Tuning an antibody against a bacterial DUF4314 protein

The target is a bacterial DUF4314 domain-containing protein: MSNKTSKFRPGDIVRVLNGVRDPDFQANIGGWSGKVEEVDLIEDGSWLYTIVWDQDTLSVAGDDYESECERNNLDFERIYLEEKDLELIIISGSDNNDSFLA

The starting binder is an antibody Fv, numbered sequentially along each chain: VH: EVQLQESGPSLVKPSQTLSLTCSVTGDSITNGRWSWIRKFPGNKLEYMGYISSGGSTNYHPSLKSRISITRDTSKNQYYLQLNSVTTEDTATYYCARSSLLYWGQGTSVTVSS VL: DIVLTQSPATLSVTPGDSVSLSCRASQSVRIFLHWYQQKSHESPRLLIKYISQSLSGIPSRFSGSGSGTDFTLSINSVETEDFGMYFCQQDHFKPSTFGGGTKLEIK

Folding the sequences together gives this model.
């Protein structure tokens, strides 16, 4: 039961760990942040997170990232990452509930 | 549980604007991705576009010049506008949420003079 | 756009038969391939997401498999309630696209 609980939940704000690269064209996305939109358990037993980039990240990513995504027919506002590539951003008080219900 | 309900006209004349409403209960439309999909006669499905949790939109390239997806978060509704319709826009229109797990029941729209 | 080719277009079976429905993508869509059922006068219903992940409430006789460009929906021992249309969808590349569907009908 508990071994099926994801570390993050929809609505959580997460940051990409340093050194992580975009899985489709290897852009450096370490330090980028966004909101978890969806959490899915996939066949290999890992958790897949749909992350919507926040506006600060989109500004930092800039036109180059957007153009590369468009060239590849990919959504530039959203990415799919595994649990090992992410950390929770702890915002004072109300945002410390990462151990709550899965 | 999330429920979606389409509403709007069932008959629209060519060159007019098709306007549909999706009313959502059971979750806020600021959570997840909210889509419009249509099914043509002959059972072909087309993903028309979506409005994201943050309010940004993404549209099918063939529709980009005449489609608009908007929302009213206070009413928990989102909308489809499709300008300059032709008989080729005759279809059943569905609203749907993220991963297309939740669908409305669909509304049949005929474009005819 | 990514083309999803479903075959066969129509599959006529007797209840109790086991069947496989094919979906082939024009290029790799990685794991972002989903399966839907649509019965007459109903909305589509998500059966399988990410190739093989069954949704809560979906009968265990439905299973998905495949990788990259070749995907299969399997139905073990078709029941009378299973007749209808089946669609695959890719959601890796935009625009998201659907296959042309397979009609599962009673022989």
């Amino acid at each position: 039961m508990s071994n099926k609980t994801s570390k993050f939940r929809p609505g959580d704000i997460v940051r990409v760990l340093n050194g992580v690269r975009d899985p489709d064209f290897q852009a450096n996305i370490g330090g980028w942040s966004g909101k978890v939109e969806e959490v899915d358990l996939i066949e290999d037993g890992s958790w897949l997170y749909t992350i919507v980039w926040d506006q600060d990240t989109l500004s930092v990513a800039g036109d180059d990232y957007e153009s590369e995504c468009e060239r590849n027919n990919l959504d530039f506002e959203r990415i799919y990452l595994e649990e090992k590539d992410l950390e929770l951003i702890i915002i004072s008080g109300s945002d410390n509930n990462d151990s709550f219900l899965a | 549980e999330v429920q979606l309900q389409e509403s709007g006209p069932s008959l629209v004349k060519p060159s007019q604007t098709l306007s549909l409403t999706c009313s959502v209960t059971g979750d806020s439309i600021t959570n997840g991705r909210w889509s419009w999909i249509r099914k043509f006669p002959g059972n072909k499905l087309e993903y028309m576009g979506y409005i994201s949790s943050g309010g940004s939109t993404n549209y099918h390239p063939s529709l980009k010049s005449r489609i608009s997806i908007t929302r009213d978060t206070s009413k928990n509704q989102y909308y489809l506008q499709l300008n300059s319709v032709t008989t080729e826009d005759t279809a059943t229109y569905y609203c749907a949420r993220s991963s297309l797990l939740y669908w409305g029941q669909g509304t049949s729209v005929t474009v005819s003079s | 756009d990514i083309v999803l080719t479903q075959s066969p277009a129509t599959l006529s079976v007797t209840p109790g038969d086991s069947v496989s429905l094919s979906c082939r993508a024009s290029q790799s869509v990685r794991i972002f391939l989903h399966w839907y059922q649509q019965k007459s006068h109903e909305s589509p219903r998500l059966l399988i997401k990410y190739i093989s992940q069954s949704l809560s409430g979906i009968p265990s006789r439905f299973s998905g498999s495949g990788s990259g460009t070749d995907f299969t929906l399997s139905i073990n021992s078709v029941e009378t309630e299973d007749f209808g249309m089946y669609f695959c969808q890719q959601d890796h590349f935009k625009p998201s696209t659907f296959g042309g569907g397979t009609k599962l009908e009673i022989k």

The target's site spans strands, loops and a little helix. It is rich in acids (Asp24, Glu37, Glu38, Asp40, Glu43, Asp75 and Glu77), alongside Arg78 and the greasier Ile42, Leu48, Leu74 and Tyr80. Every structure here, and every gain, loss or tie, is computed rather than measured. Each mutant is made from the best design so far, the incumbent, and compared with it.

Can we make heavy-chain Gly32→Tyr + Ser99→Glu + light-chain Ser52→Asp without losing binding? Yes, predicted binding holds steady, and the incumbent stays. The tyrosine rests against target Glu37 and Glu38, while the new acids trade hydrogen bonds for like-charge encounters with target Glu38 and Glu43. New salt bridges from heavy-chain Arg33 and Arg97 may offset that cost.

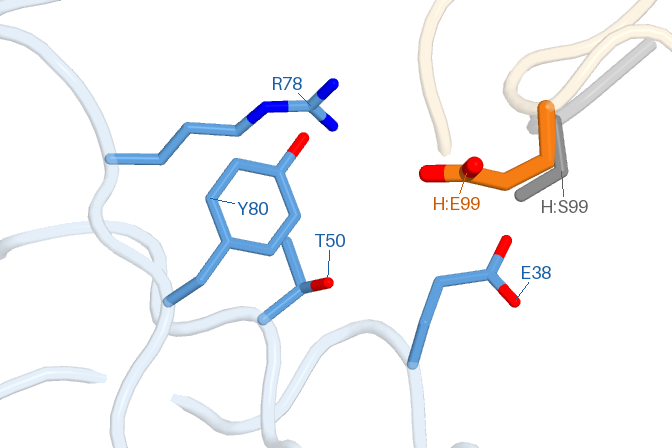
Heavy-chain Ser99→Glu near target Glu38 and Arg78, with the old side chain gray, the new one orange and target residues blue. Dashes in these pictures mark polar contacts in a single prediction; the description keeps to bonds found in a majority of the models.

What is the outcome of heavy-chain Ser52→Lys? A large predicted reduction in binding. This CDR-H2 serine has no lasting contact with the target, and the mutant cannot be placed reliably, so contacts do not explain the loss.

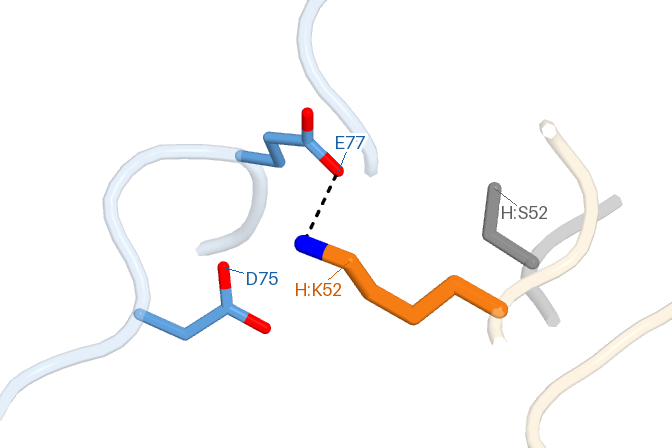
Heavy-chain Ser52→Lys, with target Asp75 and Glu77.

Does light-chain Lys94→Met gain affinity? No, predicted affinity falls. This CDR-L3 position keeps its backbone hydrogen bond to target Asn73 and still touches Asp75, but methionine gives up lysine's packing against target Asn73 and Leu74, a plausible cause.

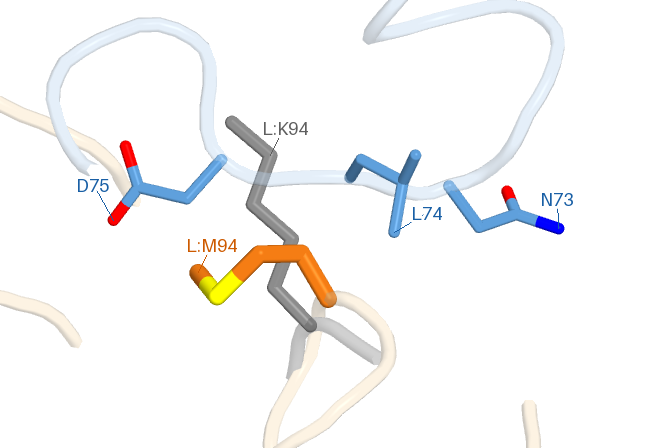
Light-chain Lys94→Met, with target Asn73, Leu74 and Asp75.

Does heavy-chain Ser99→Arg + light-chain Asp91→Asn + Phe93→Leu raise, lower or preserve binding? It lowers predicted binding sharply. In the incumbent, the serine hydrogen-bonds to target Glu38, the aspartate grazes Arg78 and Tyr80, and the phenylalanine covers Asn73 and Leu74. The mutant's structure is too uncertain to show which change matters.

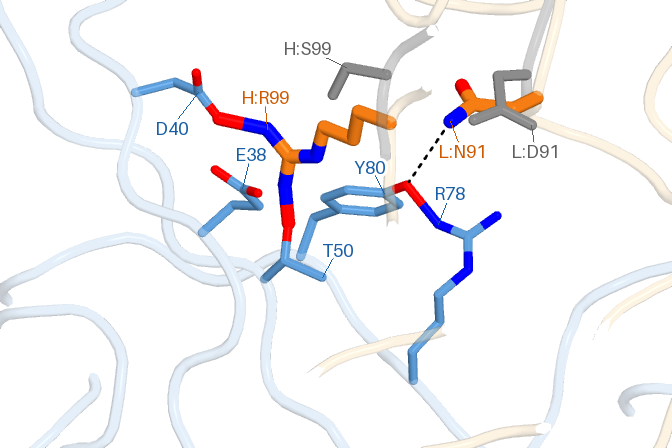
Heavy-chain Ser99→Arg + light-chain Asp91→Asn, with target Glu38, Arg78 and Tyr80.

Will heavy-chain Gly54→Ser + Ser56→Arg + Ser98→Asn engage the target more strongly? Yes, it is predicted to, and it becomes the incumbent. In CDR-H2, Arg56 turns a hydrogen bond with target Glu77 into a salt bridge and reaches target Gln55 and Leu58, while the new serine just brushes Glu77. In CDR-H3, Asn98 adds packing against target Glu38. The charge pairing suits this acidic patch, but no single mutation can be credited.

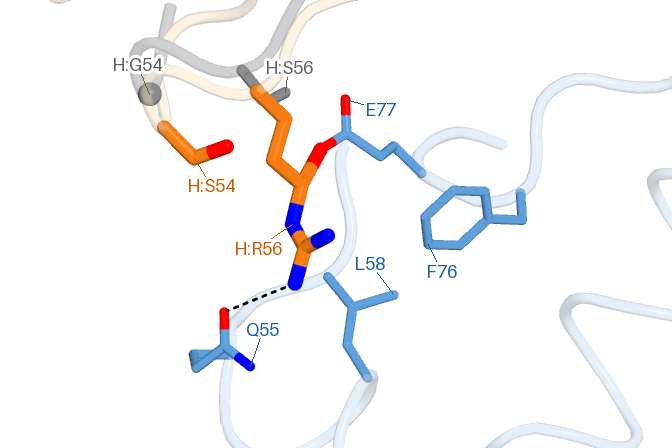
Heavy-chain Ser56→Arg + Gly54→Ser, with target Gln55, Leu58 and Glu77.

Can we make heavy-chain Arg33→Glu + Arg56→Ser and keep binding? No, binding is expected to drop steeply, and no dependable complex emerges. The arginines pair with target Glu37 and Glu77 respectively, so removing both and adding an acid probably sets the antibody against the site's charge.

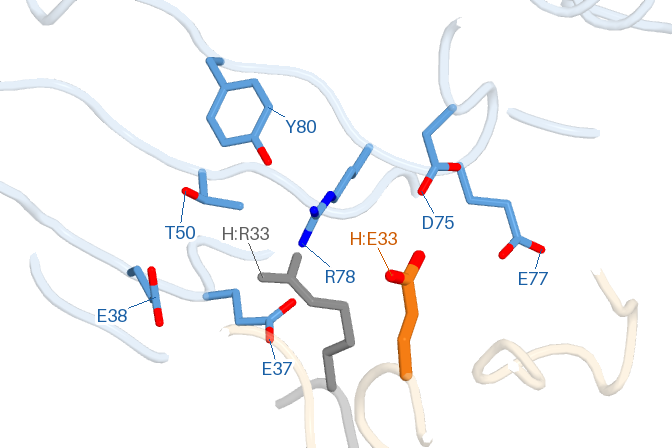
Heavy-chain Arg33→Glu, with target Glu37, Glu77 and Arg78.

What does light-chain Lys94→Leu do to binding? It brings a predicted improvement and is carried forward. Leucine keeps the backbone bond to target Asn73, packs against Asn73 and Leu74, and adds contact with Asp75. Since methionine fared worse than lysine earlier, branched shape may matter more than greasiness alone. Elsewhere, heavy-chain Arg56 gains a salt bridge to target Glu66, heavy-chain Arg33 loses its bridge to target Glu37, and light-chain Tyr50 loses its hydrogen bond to target Asp40.

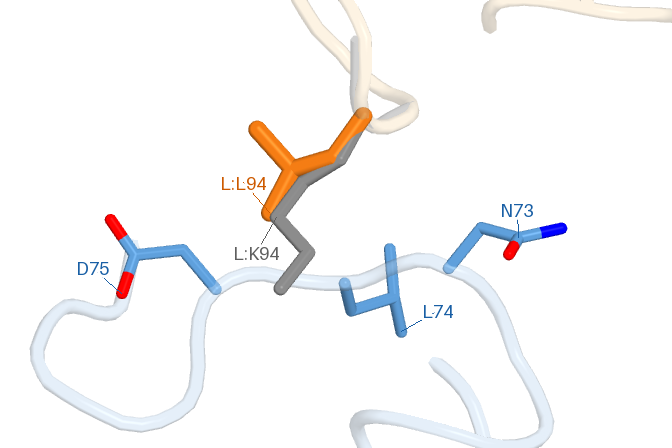
Light-chain Lys94→Leu, with target Asn73, Leu74 and Asp75.

Is heavy-chain Gly32→Thr + Arg33→Ile a gain in affinity? No, computed affinity falls a long way. In CDR-H1, threonine only skims target Glu37, as glycine did. Isoleucine lies against target Glu37 and Arg78 and removes a like-charge pairing with the latter, but CDR-H2 loses bonds to target Glu77 and Glu66. Among so many acids, the positive charge may be worth its local repulsion.

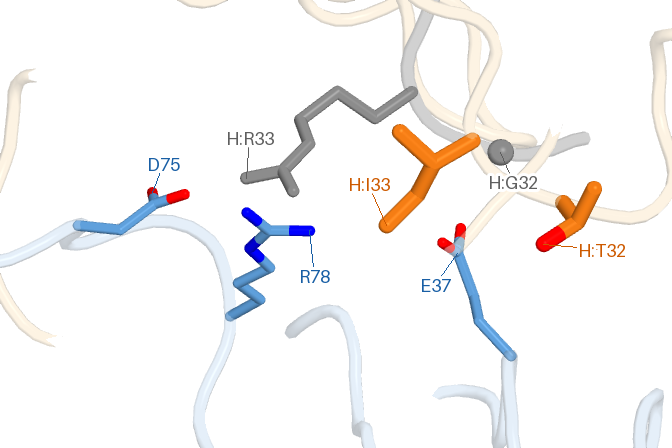
Heavy-chain Arg33→Ile + Gly32→Thr, with target Glu37, Asp75 and Arg78.

Does heavy-chain Asn98→Lys + light-chain Ser52→Arg + His92→Asp raise, lower or preserve binding? It greatly lowers predicted binding. The arginine gains a salt bridge to target Glu43, but the aspartate loses histidine's hydrogen bond to target Asp24. The lysine abandons packing against target Glu37 and Glu38 and sits near Arg78, suggesting that positive charge needs careful placement even here.

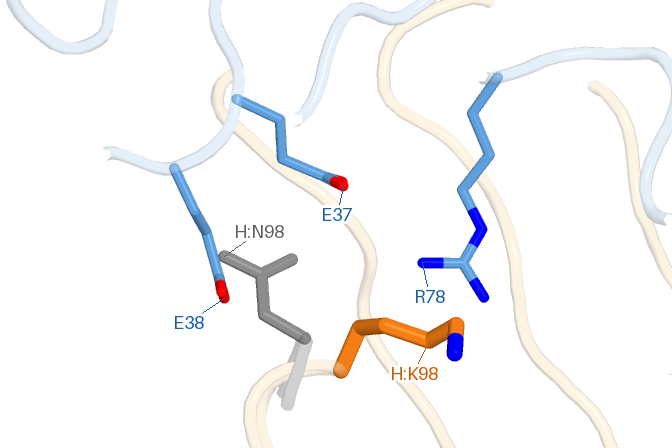
Heavy-chain Asn98→Lys, with target Glu37, Glu38 and Arg78.

Will heavy-chain Asn98→Trp + light-chain Phe32→Tyr + Tyr50→Gly grip more strongly? No, it is predicted to grip far less strongly, with no trustworthy bound arrangement. Glycine removes a ring that lay across target Asp40, Ile42 and Leu48. Tryptophan may also crowd target Glu37 and Glu38, and the new tyrosine alters the ring beside target Tyr80.

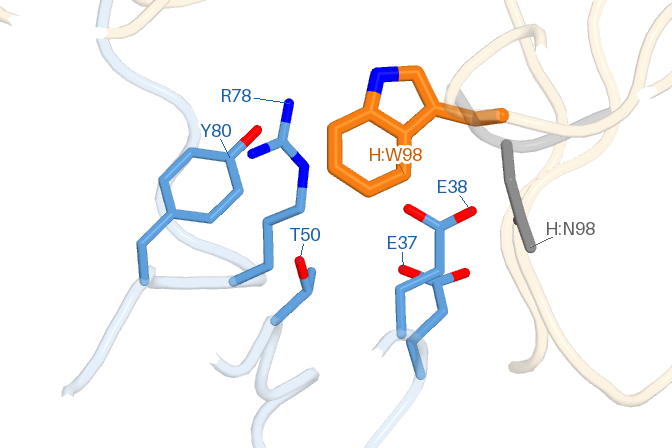
Heavy-chain Asn98→Trp, with target Glu37, Glu38 and Arg78.

Can we introduce heavy-chain Arg33→Tyr + Leu101→Glu at no cost to binding? No, predicted binding drops. Tyrosine keeps the packing against target Arg78 without the charge, while glutamate puts an acid near target Glu38 from a previously idle position. Both make the antibody more negative, which probably hurts.

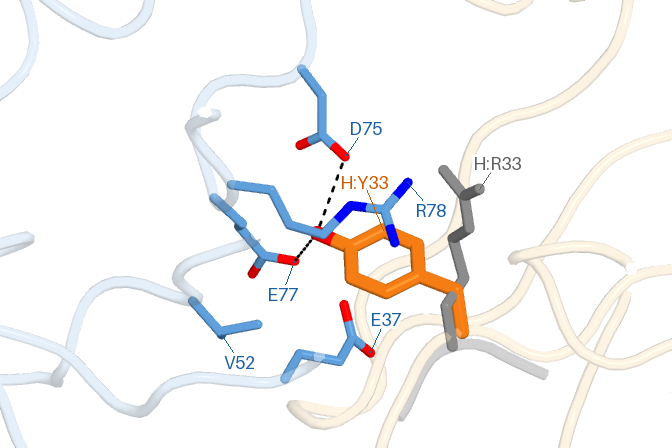
Heavy-chain Arg33→Tyr, with target Glu37, Glu77 and Arg78.

What comes of heavy-chain Ser99→Tyr + light-chain Tyr50→Gln + Leu94→Gln? A large reduction in modelled binding. The mutant's placement is unreliable, but it swaps target Glu38's small hydrogen-bond partner for a bulky ring. It also puts polar glutamines where side chains packed against target Ile42, Leu48 and Leu74. Any of these could contribute.

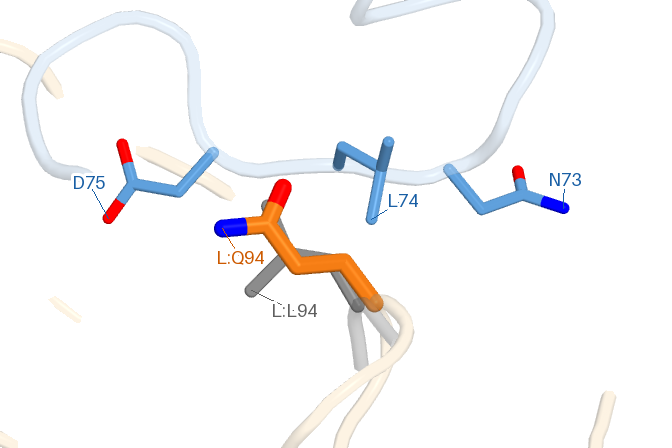
Light-chain Leu94→Gln, with target Asn73, Leu74 and Asp75.

Does heavy-chain Ser52→Lys + light-chain His92→Arg gain affinity? Yes, predicted affinity improves, making this the incumbent. Hydrogen bonds give way to salt bridges, lysine's with target Asp75 and Glu77 and arginine's with target Asp24. Heavy-chain Arg33 also pairs with target Glu37 and Glu38. The same lysine alone was very damaging in the starting design, so its effect apparently depends on its partner mutation or on those adopted since.

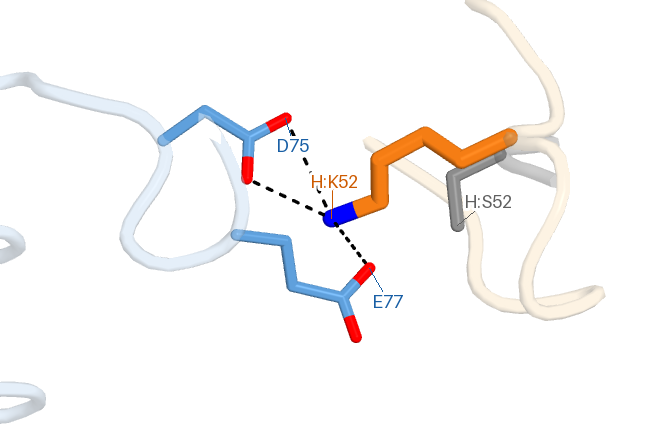
Heavy-chain Ser52→Lys, with target Asp75 and Glu77.

Does heavy-chain Arg56→Asn raise, lower or preserve binding? It roughly preserves predicted binding, so the arginine stays. A hydrogen bond to target Glu77 replaces the salt bridge and the packing against Phe76 and Glu77. Perhaps heavy-chain Lys52 now supplies enough charge there.

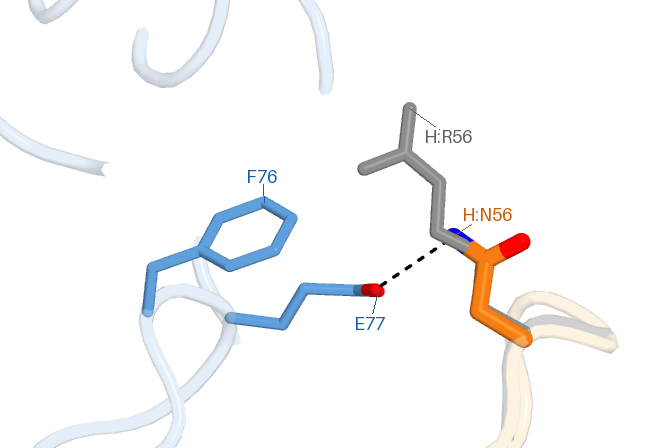
Heavy-chain Arg56→Asn, with target Phe76 and Glu77.

Will heavy-chain Asn98→Ala + light-chain Phe32→Met hold the target more tightly? No, the predicted hold is much weaker. Alanine loses asparagine's hydrogen bond and packing with target Glu38, and heavy-chain Arg33 lets go of that acid too. Methionine still touches target Tyr80, though it may fit less well than an aromatic ring.

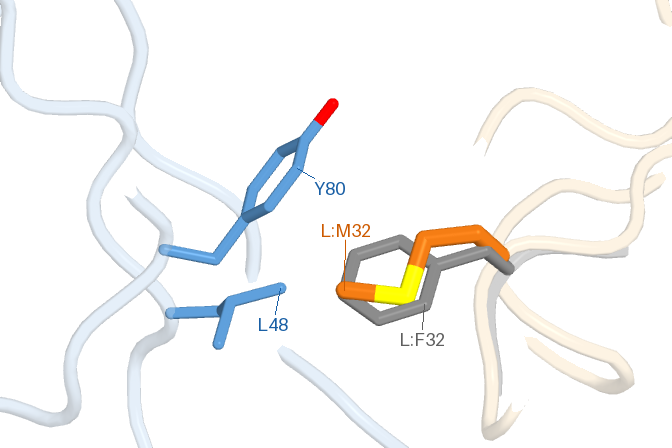
Light-chain Phe32→Met, with target Leu48 and Tyr80.

Can we make heavy-chain Arg33→Glu + Lys52→Ser + Arg56→Ser without losing binding? No, predicted binding falls heavily, and the complex is too uncertain to read. The replaced residues pair with target Glu37, Glu38, Asp75 and Glu77, so lost charge complementarity is the likely reason.

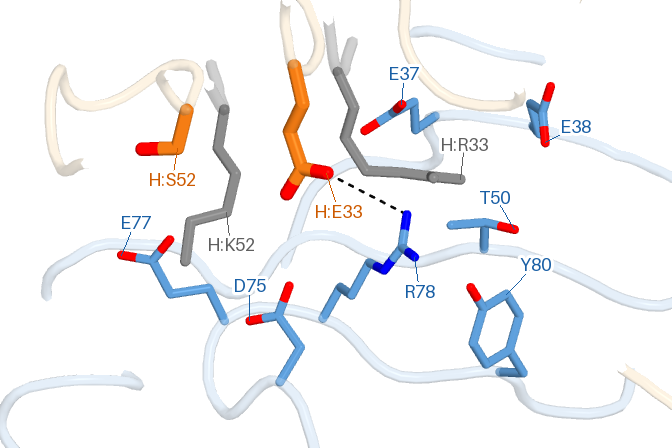
Heavy-chain Arg33→Glu + Lys52→Ser, with target Glu37, Glu38, Asp75 and Glu77.

What is the outcome of heavy-chain Asn98→Phe + light-chain Leu94→Thr? A large predicted reduction in binding, with no reliable structure. Phenylalanine cannot reproduce asparagine's side-chain hydrogen bond to target Glu38, and the smaller threonine may cover target Asn73 to Asp75 less well.

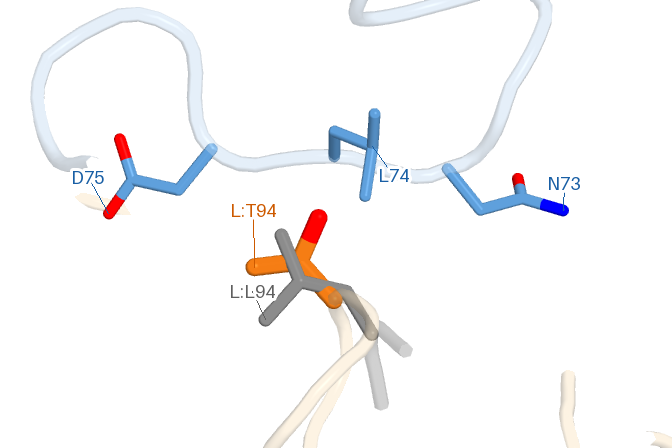
Light-chain Leu94→Thr, with target Asn73, Leu74 and Asp75.

The best design carries heavy-chain Ser52→Lys + Gly54→Ser + Ser56→Arg + Ser98→Asn and light-chain His92→Arg + Lys94→Leu. Its interface is modelled with confidence, and it is predicted to bind far better than the start.

Its sequence is: VH: EVQLQESGPSLVKPSQTLSLTCSVTGDSITNGRWSWIRKFPGNKLEYMGYIKSSGRTNYHPSLKSRISITRDTSKNQYYLQLNSVTTEDTATYYCARNSLLYWGQGTSVTVSS VL: DIVLTQSPATLSVTPGDSVSLSCRASQSVRIFLHWYQQKSHESPRLLIKYISQSLSGIPSRFSGSGSGTDFTLSINSVETEDFGMYFCQQDRFLPSTFGGGTKLEIK

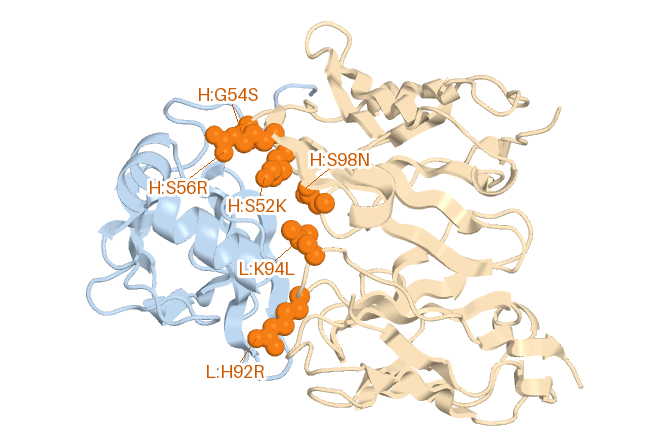
The final complex, with the target pale blue, the antibody pale orange and side chains that differ from the start as orange spheres.

The predictions favor positive side chains placed directly opposite the target's acids. Heavy-chain Arg33 faces target Glu37 and Glu38, and heavy-chain Lys52, in the final combination, faces target Asp75 and Glu77. With that lysine present, heavy-chain position 56 accepts arginine or asparagine. Light-chain Arg30 and Arg92 meet target Asp24, and light-chain Lys49 meets target Glu38 and Asp40.

They also favor compact polar residues at heavy-chain 98 and 99, bonding to target Glu38, while the light chain supplies much of the packing. Its Phe32 sits on target Tyr80, its Tyr50 on target Ile42 and Leu48, and its Phe93 and Leu94 on the target loop around Leu74.

They weigh against removing the charge at heavy-chain 33, putting lysine or large rings at heavy-chain 98, stripping the light-chain aromatics, and using aspartate at light-chain 92 or methionine at light-chain 94. Apart from the methionine, those warnings come from combined mutations, so the blame on any one position remains an inference.